The binder covers a patch of β-sheet, with neighbouring loops and part of a helix, on a DUF4286 domain-containing protein from an unclassified Prevotella. It is a helical minibinder of 83 residues. All structures and outcomes described here are computed, and none rests on a binding measurement.

Target sequence: MILLNTSFHLDSVLRDEFLSWINDVYKPAISSSGNFSDFLFARILEEVGQGVDAYCFQCRSASESDAKDWRDNAGVKLMSSFARRFPERVVYFTTLMEIL

Starting design: SREKETAKDFIRQALAFLKRALPLMRAGRASPAYLAAFKSVYAGLKAVYAKYGGDPDVLPSDEEIEEVERVLAEAEEELEKRQ

Here is the predicted structure of the unmutated complex.
């Protein structure tokens, strides 16, 4: 089982806009792809910098190739579209992991 | 193995991120959010390289090894400036 993990670092003032985007755009899009399950969205409590909030969005896939395809196509388009609204104030990084 | 393929993919993604971020860091234009992400990705690449850097199944050529080492060194230098 594959875990697709996306970390987000953003300007803290963007919290409400980011939460809305997660709930209204990102989560519906990745859910509707049909390749992922077991969604988890959380704020990272460890301090990462003054005025910076960090978040993690996770989901599971049975297929490493499907997870990579989504990350590299639809996922990057959604992430870059949101980040473009707030130049350099929203940064994301996606990691594939194996669930042991 | 899948573990080694995951390490290869992580290295590729981390290198791409750090190489794009380094000019912004050098220009003094990296936001606090960008700096936090940069630190996180640097730490991850350093850890993965420490574990897999000597494995030819993960980094098969001297060119790839040299690229990882160069990017880690440049990233470390930029982080040290911000002590």
């Amino acid at each position: 089982m594959i875990l697709l993990n996306t970390s987000f670092h953003l300007d803290s003032v963007l919290r409400d806009e980011f939460l809305s985007w997660i709930n209204d755009v990102y989560k519906p899009a990745i859910s509707s792809s049909g390749n992922f399950s077991d969604f988890l969205f959380a704020r990272i409590l460890e301090e990462v910098g003054q005025g910076v909030d960090a978040y993690c969005f996770q989901c599971r896939s049975a297929s490493e190739s499907d997870a990579k395809d989504w990350r590299d196509n639809a996922g990057v388009k959604l992430m870059s579209s949101f980040a473009r609204r707030f130049p350099e104030r929203v940064v994301y990084f996606t990691t594939l992991m194996e669930i042991l | 193995s899948r573990e080694k393929e995951t390490a290869k993919d992580f290295i590729r993604q981390a290198l791409a991120f750090l190489k794009r971020a380094l000019p912004l860091m050098r220009a003094g234009r990296a936001s606090p959010a960008y700096l936090a992400a940069f630190k996180s990705v640097y730490a991850g690449l350093k850890a993965v390289y420490a574990k897999y850097g000597g494995d030819p199944d993960v980094l098969p050529s001297d060119e790839e090894i040299e690229e990882v080492e160069r990017v880690l060194a440049e990233a470390e230098e930029e982080l040290e400036k911000r002590q």

At the outset, the binder's first two helices lie against target His9, Val91 and Phe93, with charged pairs at the edge of the patch. Each trial alters the binder and is compared with the reference, the best design so far.

## Trial 1: positions 14 and 29

Alanine 14 to glycine, together with arginine 29 to lysine, is predicted to be harmful. In the reference, Ala14 on helix 1 grazes target Phe93, and Arg29 in a loop grazes target Glu88. The variant cannot be placed reliably on the target. Glycine may loosen the helix, but either change could be responsible.

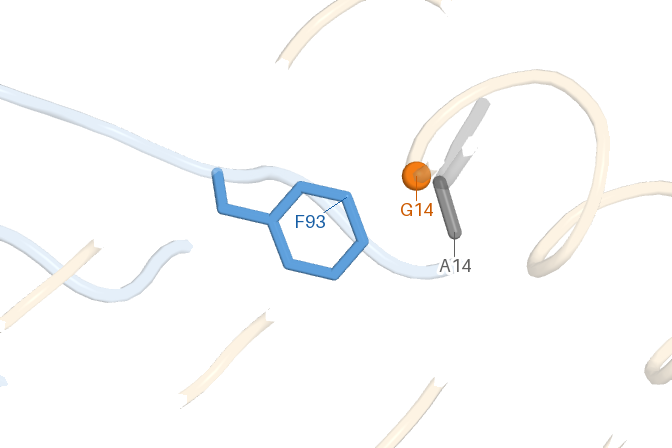
Alanine 14 to glycine near target Phe93, with the old side chain gray, the new one orange and target residues blue. Here and below, any dashes link polar atoms that lie close in one sampled model; some don't hold up in repeat predictions, and the text doesn't count them.

## Trial 2: positions 13 and 47

With glutamine 13 to asparagine and alanine 47 to proline, the modelled interface improves greatly. The shorter amide on helix 1 rests against target Phe93, as glutamine did. Position 47, on helix 2, makes no lasting target contact in either form, so the contacts leave the gain unexplained. Both changes enter the reference.

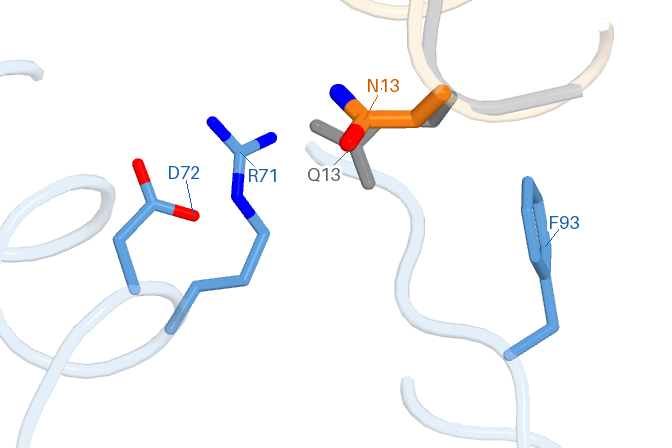
Glutamine 13 to asparagine, with target Arg71, Asp72 and Phe93.

## Trial 3: position 34

Tyrosine 34 to arginine is predicted to be helpful. The tyrosine on helix 2 lies against target Val91. Arginine keeps that contact and also lies along target Glu88, forming a salt bridge with it. A long, partly aliphatic side chain with a positive tip seems well suited to a hydrophobic residue beside an acid. Arg34 is carried forward.

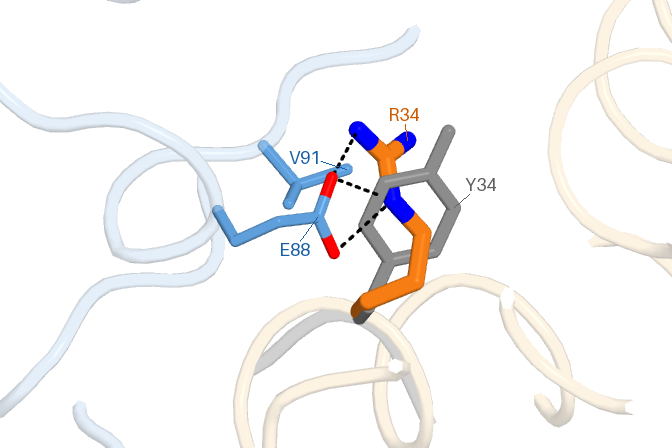
Tyrosine 34 to arginine, with target Glu88 and Val91.

## Trial 4: positions 8 and 37

When lysine 8 to valine is combined with alanine 37 to glycine, the modelled interface improves. Position 8 stays clear of the target. Ala37 sits against target His9 and Val91, whereas glycine only brushes them.

Elsewhere, binder Asp9 gains contact with target Lys68, binder Glu5 approaches the like-charged target Glu64, and binder Arg34 loses its packing on target Glu88 while keeping the salt bridge. Removing a methyl group may let the helices settle differently, although neither change is tested alone. Both join the reference.

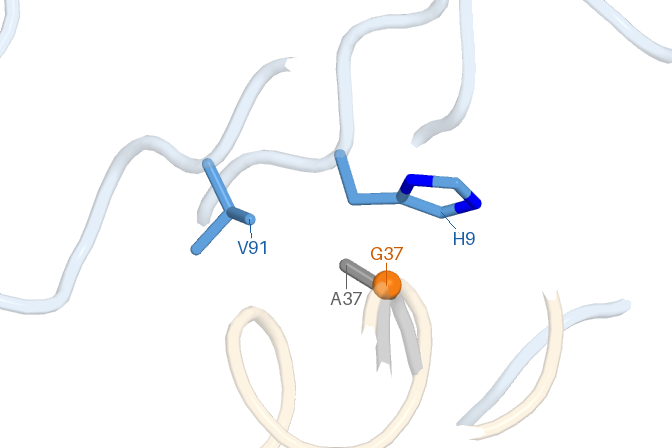
Alanine 37 to glycine, with target His9 and Val91.

## Trial 5: position 24

Leucine 24 to alanine is predicted to be very harmful. This helix 1 leucine only skims target Glu88, and alanine loses that touch. The binder also shifts, and its Asp9 no longer lies against target Lys68. So large an effect from so marginal a contact suggests that Leu24 supports the binder's own shape.

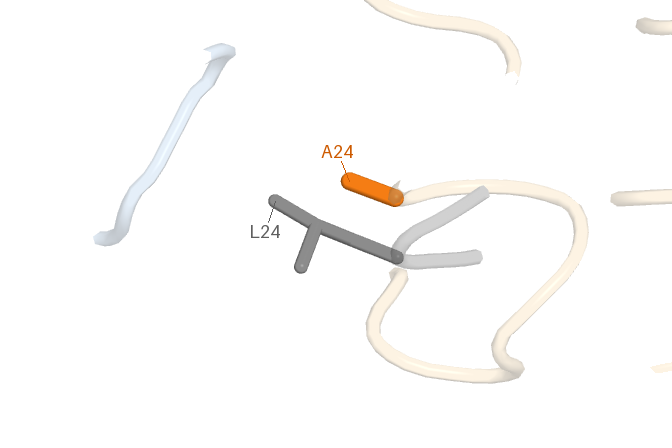
Leucine 24 to alanine, with the old binder laid onto the new pose and no target residue near enough to draw.

## Trial 6: position 13

Asparagine 13 to glutamine is predicted to be harmless, though it brings no gain and Asn13 stays. The longer amide keeps the contact with target Phe93 and also reaches target Arg71. Since either amide serves here, Pro47 may account for the improvement in trial 2, although the surrounding sequence has since changed.

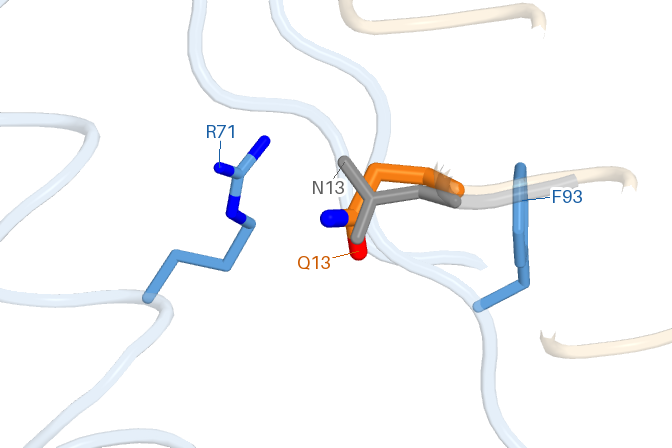
Asparagine 13 to glutamine, with target Arg71 and Phe93.

## Trial 7: positions 24 and 40

Pairing leucine 24 to alanine with serine 40 to tyrosine leaves the modelled interface about as good as before. Ala24 again loses touch with the target. On helix 2, Ser40 hardly reaches target His9, while the larger tyrosine lies against both His9 and Ser7 of the target. Because Ala24 alone is very harmful, the added aromatic surface appears to compensate. Neither change is kept.

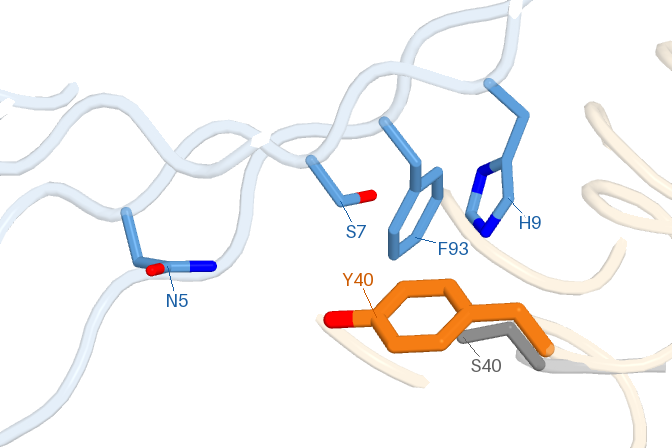
Serine 40 to tyrosine, with target Asn5, Ser7, His9 and Phe93.

## Trial 8: positions 49 and 50

The modelled interface deteriorates sharply with tyrosine 49 to methionine and alanine 50 to serine. These helix 2 positions make no steady target contact before or after, yet the binder adopts a different pose. The effect may be indirect, through altered packing or helix stability within the binder.

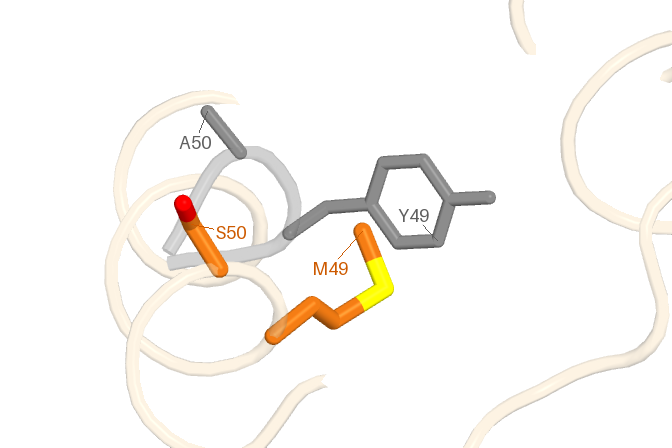
Tyrosine 49 to methionine and alanine 50 to serine, with the old binder laid onto the new pose and no target residue near enough to draw.

## Trial 9: position 34

Arginine 34 to leucine is predicted to be harmful. Leucine still covers target Val91 but cannot form the salt bridge with target Glu88. As in trial 3, hydrophobic contact alone appears to be worth less than contact combined with a complementary charge.

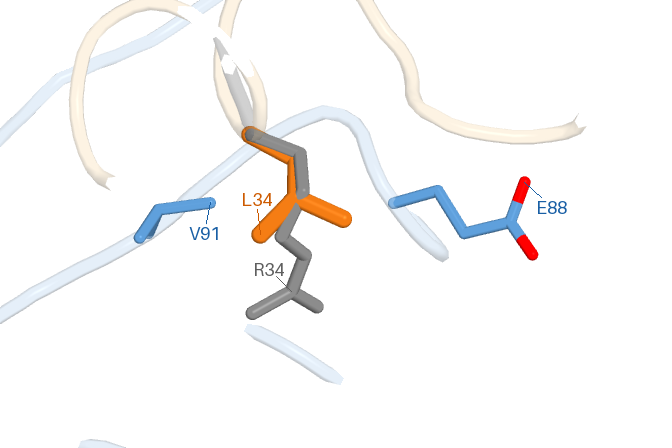
Arginine 34 to leucine, with target Glu88 and Val91.

## Trial 10: positions 36 and 37

Alanine 36 to leucine with glycine 37 to aspartate is predicted to be very harmful, and no dependable pose emerges. In the reference, Ala36 fits against target His9 and Val48, and Gly37 passes close to target His9 and Val91. Both replacements add bulk where helix 2 meets the target, and aspartate would bring a charge beside a hydrophobic side chain. Either could prevent a close approach.

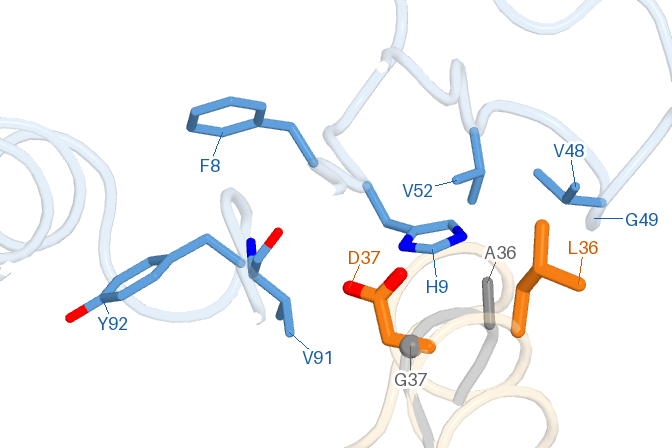
Glycine 37 to aspartate and alanine 36 to leucine, laid onto the earlier pose, with nearby target residues including His9, Val48 and Val91.

## Trial 11: positions 4 and 10

After lysine 4 to glutamate and phenylalanine 10 to tyrosine, the modelled interface deteriorates markedly. Position 4 has no steady target contact either way. Binder Phe10 packs against target Phe93 and Thr95, but tyrosine only grazes target Val91, Tyr92 and Phe93. The binder shifts, losing the salt bridge from its Arg2 to target Glu98 and the contact of its Asp9 with target Lys68. The added hydroxyl may fit poorly, though the charge reversal could also contribute.

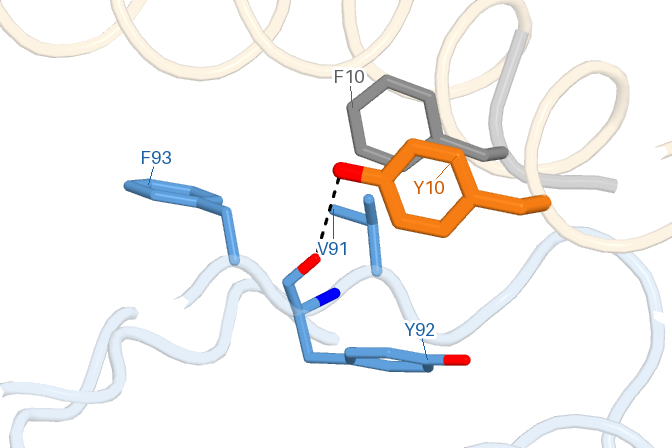
Phenylalanine 10 to tyrosine, with the old binder laid onto the new pose beside target Val91, Tyr92 and Phe93.

## Trial 12: position 69

Glutamate 69 to leucine is predicted to be harmful. This position lies on helix 3, and neither side chain holds a contact with the target, so the interface offers no direct explanation.

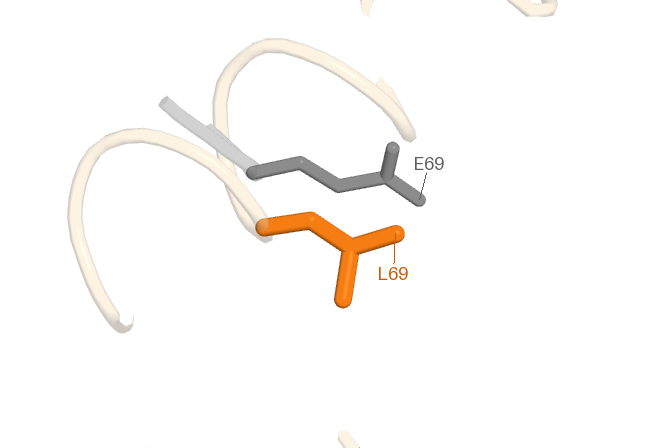
Glutamate 69 to leucine, with no target residue near enough to draw.

## Trial 13: positions 14 and 31

Combining alanine 14 to leucine with serine 31 to tyrosine makes the modelled interface deteriorate severely. Ala14 just reaches target Phe93, while the loop residue Ser31 nestles against target Glu88 and hydrogen-bonds to its backbone. The variant has no reliable pose. Tyrosine probably cannot reproduce serine's short-range bond, and leucine may crowd the target's ring.

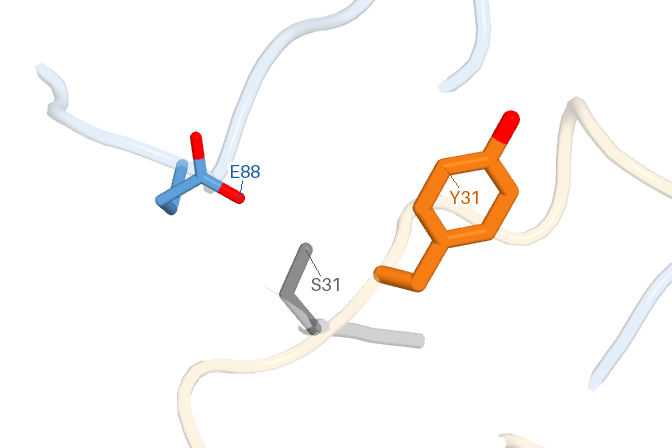
Serine 31 to tyrosine, laid onto the earlier pose beside target Glu88.

## Trial 14: positions 17 and 34

Phenylalanine 17 to lysine plus arginine 34 to methionine is predicted to be very harmful. Phe17, on helix 1, spans target Val91 and Phe93. Lysine keeps the Phe93 contact and hydrogen-bonds to the backbone of target Tyr92, but leaves Val91. Methionine touches target Glu88 and Val91 without a salt bridge. The binder shifts, and contacts near its N-terminus are lost. The new hydrogen bond apparently cannot make up for the missing ring and charge pair.

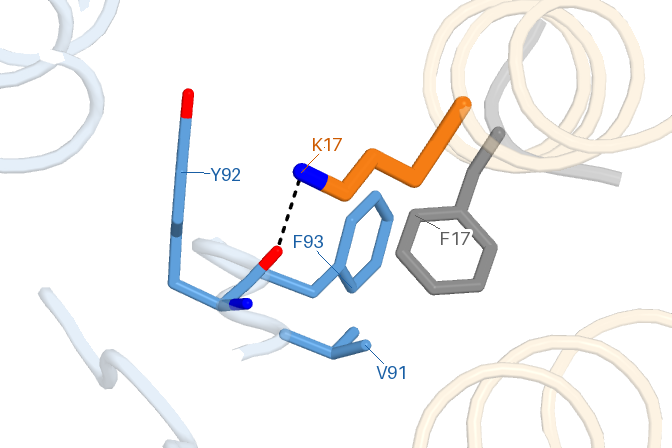
Phenylalanine 17 to lysine, with target Val91, Tyr92 and Phe93.

## Trial 15: position 34

With arginine 34 to glycine, the modelled interface deteriorates greatly, and the binder's placement becomes uncertain. Glycine has no side chain to pair with target Glu88 or cover target Val91, and it may also weaken helix 2. This could explain why it fares worse than leucine, which retains the hydrophobic contact.

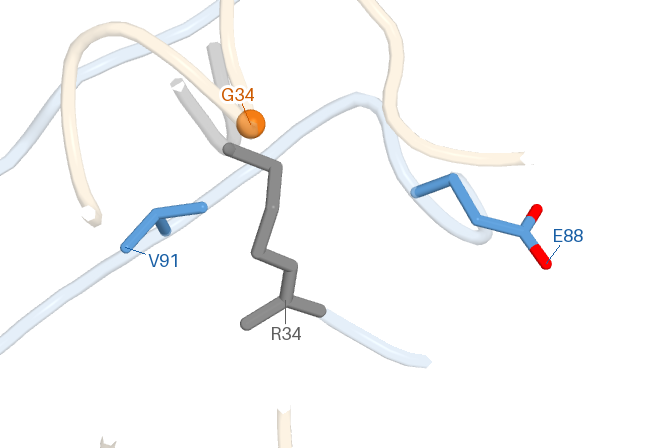
Arginine 34 to glycine, with target Glu88 and Val91.

## Trial 16: position 13

Asparagine 13 to valine is predicted to be very harmful. Valine still touches target Phe93, but binder Ala36 loses its contact with target His9, and binder Glu5 moves away from target Glu64. Both amides are accepted here, so the site may prefer a polar side chain or tolerate β-branching poorly.

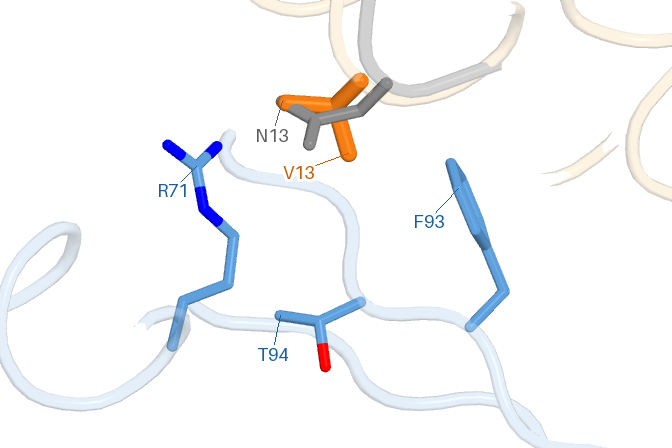
Asparagine 13 to valine, with target Arg71, Phe93 and Thr94.

## Trial 17: positions 2 and 17

Arginine 2 to alanine, made with phenylalanine 17 to tyrosine, is predicted to be harmful. Arg2 forms salt bridges with target Glu64 and Glu98, which alanine scarcely reaches. Tyr17 stays against target Phe93 but gives up target Val91. Either the lost charge pairing or the reduced hydrophobic cover could explain the result.

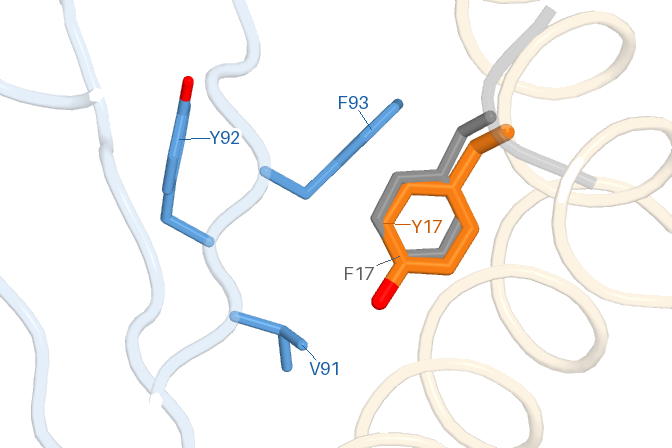
Phenylalanine 17 to tyrosine, with target Val91, Tyr92 and Phe93.

## Trial 18: positions 13 and 34

The modelled interface deteriorates sharply with asparagine 13 to glutamine and arginine 34 to tyrosine. Gln13 again adds target Arg71 to its Phe93 contact. Tyr34 lies against target Glu88 and Val91 without a salt bridge, and binder Ser31 loses its packing on that glutamate. New contacts, from binder Ala14 to target Phe93 and binder Ala33 to target Val52, do not compensate. Since Gln13 alone is harmless, replacing the arginine is the likely cause.

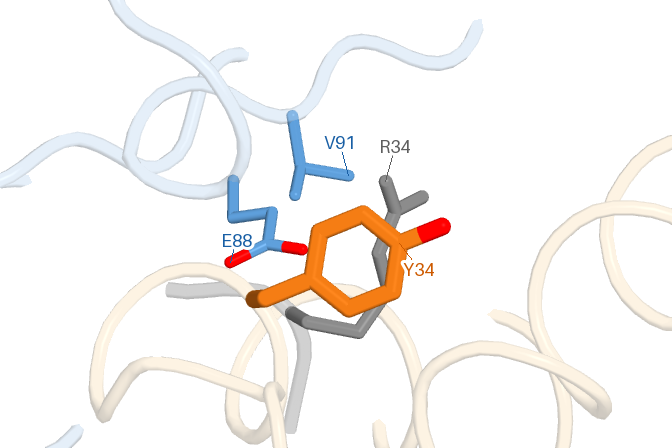
Arginine 34 to tyrosine, with target Glu88 and Val91.

## Trial 19: positions 17 and 33

Phenylalanine 17 to isoleucine with alanine 33 to leucine is predicted to be very harmful, leaving no trustworthy pose. In the reference, Phe17 covers target Val91 and Phe93, and Ala33 on helix 2 tucks against target Leu10 and Arg89. Isoleucine lacks the broad aromatic face, and leucine may be too large for the alanine's space, but their effects cannot be separated.

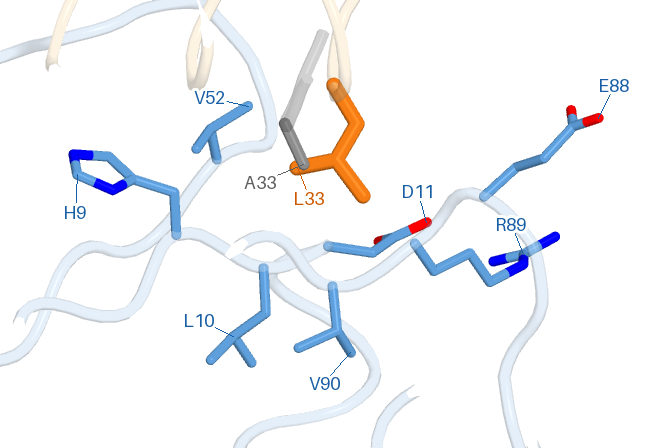
Alanine 33 to leucine, with nearby target residues including His9, Leu10, Val52 and Arg89.

## What the target asks of a binder

The best design is the reference established in trial 4, carrying Val8, Asn13, Arg34, Gly37 and Pro47. Its modelled interface is greatly improved over the start and is predicted with confidence.

Final design: SREKETAVDFIRNALAFLKRALPLMRAGRASPARLAGFKSVYAGLKPVYAKYGGDPDVLPSDEEIEEVERVLAEAEEELEKRQ

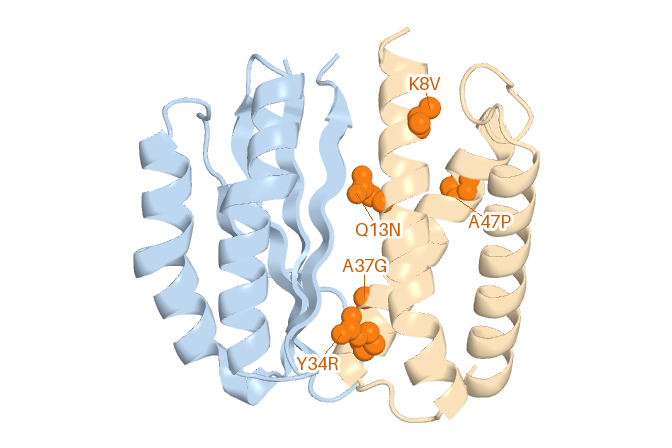
The final complex, with the target pale blue, the binder pale orange and the side chains that differ from the start as orange spheres.

The predictions favor hydrophobic cover over target Val91, Phe93 and Thr95, supplied by binder Phe10, Phe17 and Val41, with an amide at binder position 13. The best-supported preference is for arginine at position 34, where it touches target Val91 and pairs with target Glu88. Binder Ser31 bonds to that glutamate's backbone. At the other edge, binder Arg2 pairs with target Glu64 and Glu98, and binder Asp9 with target Arg71.

Small residues appear to suit binder positions 33, 36 and 37, close to target His9 and Leu10, while position 40 has room for an aromatic ring. That evidence, like the case for keeping both phenylalanines, comes from paired changes. The predictions disfavor an uncharged residue at 34, valine at 13 and shortening Leu24 on its own. They also favor keeping Pro47, Tyr49, Ala50 and Glu69, which may matter without touching the target.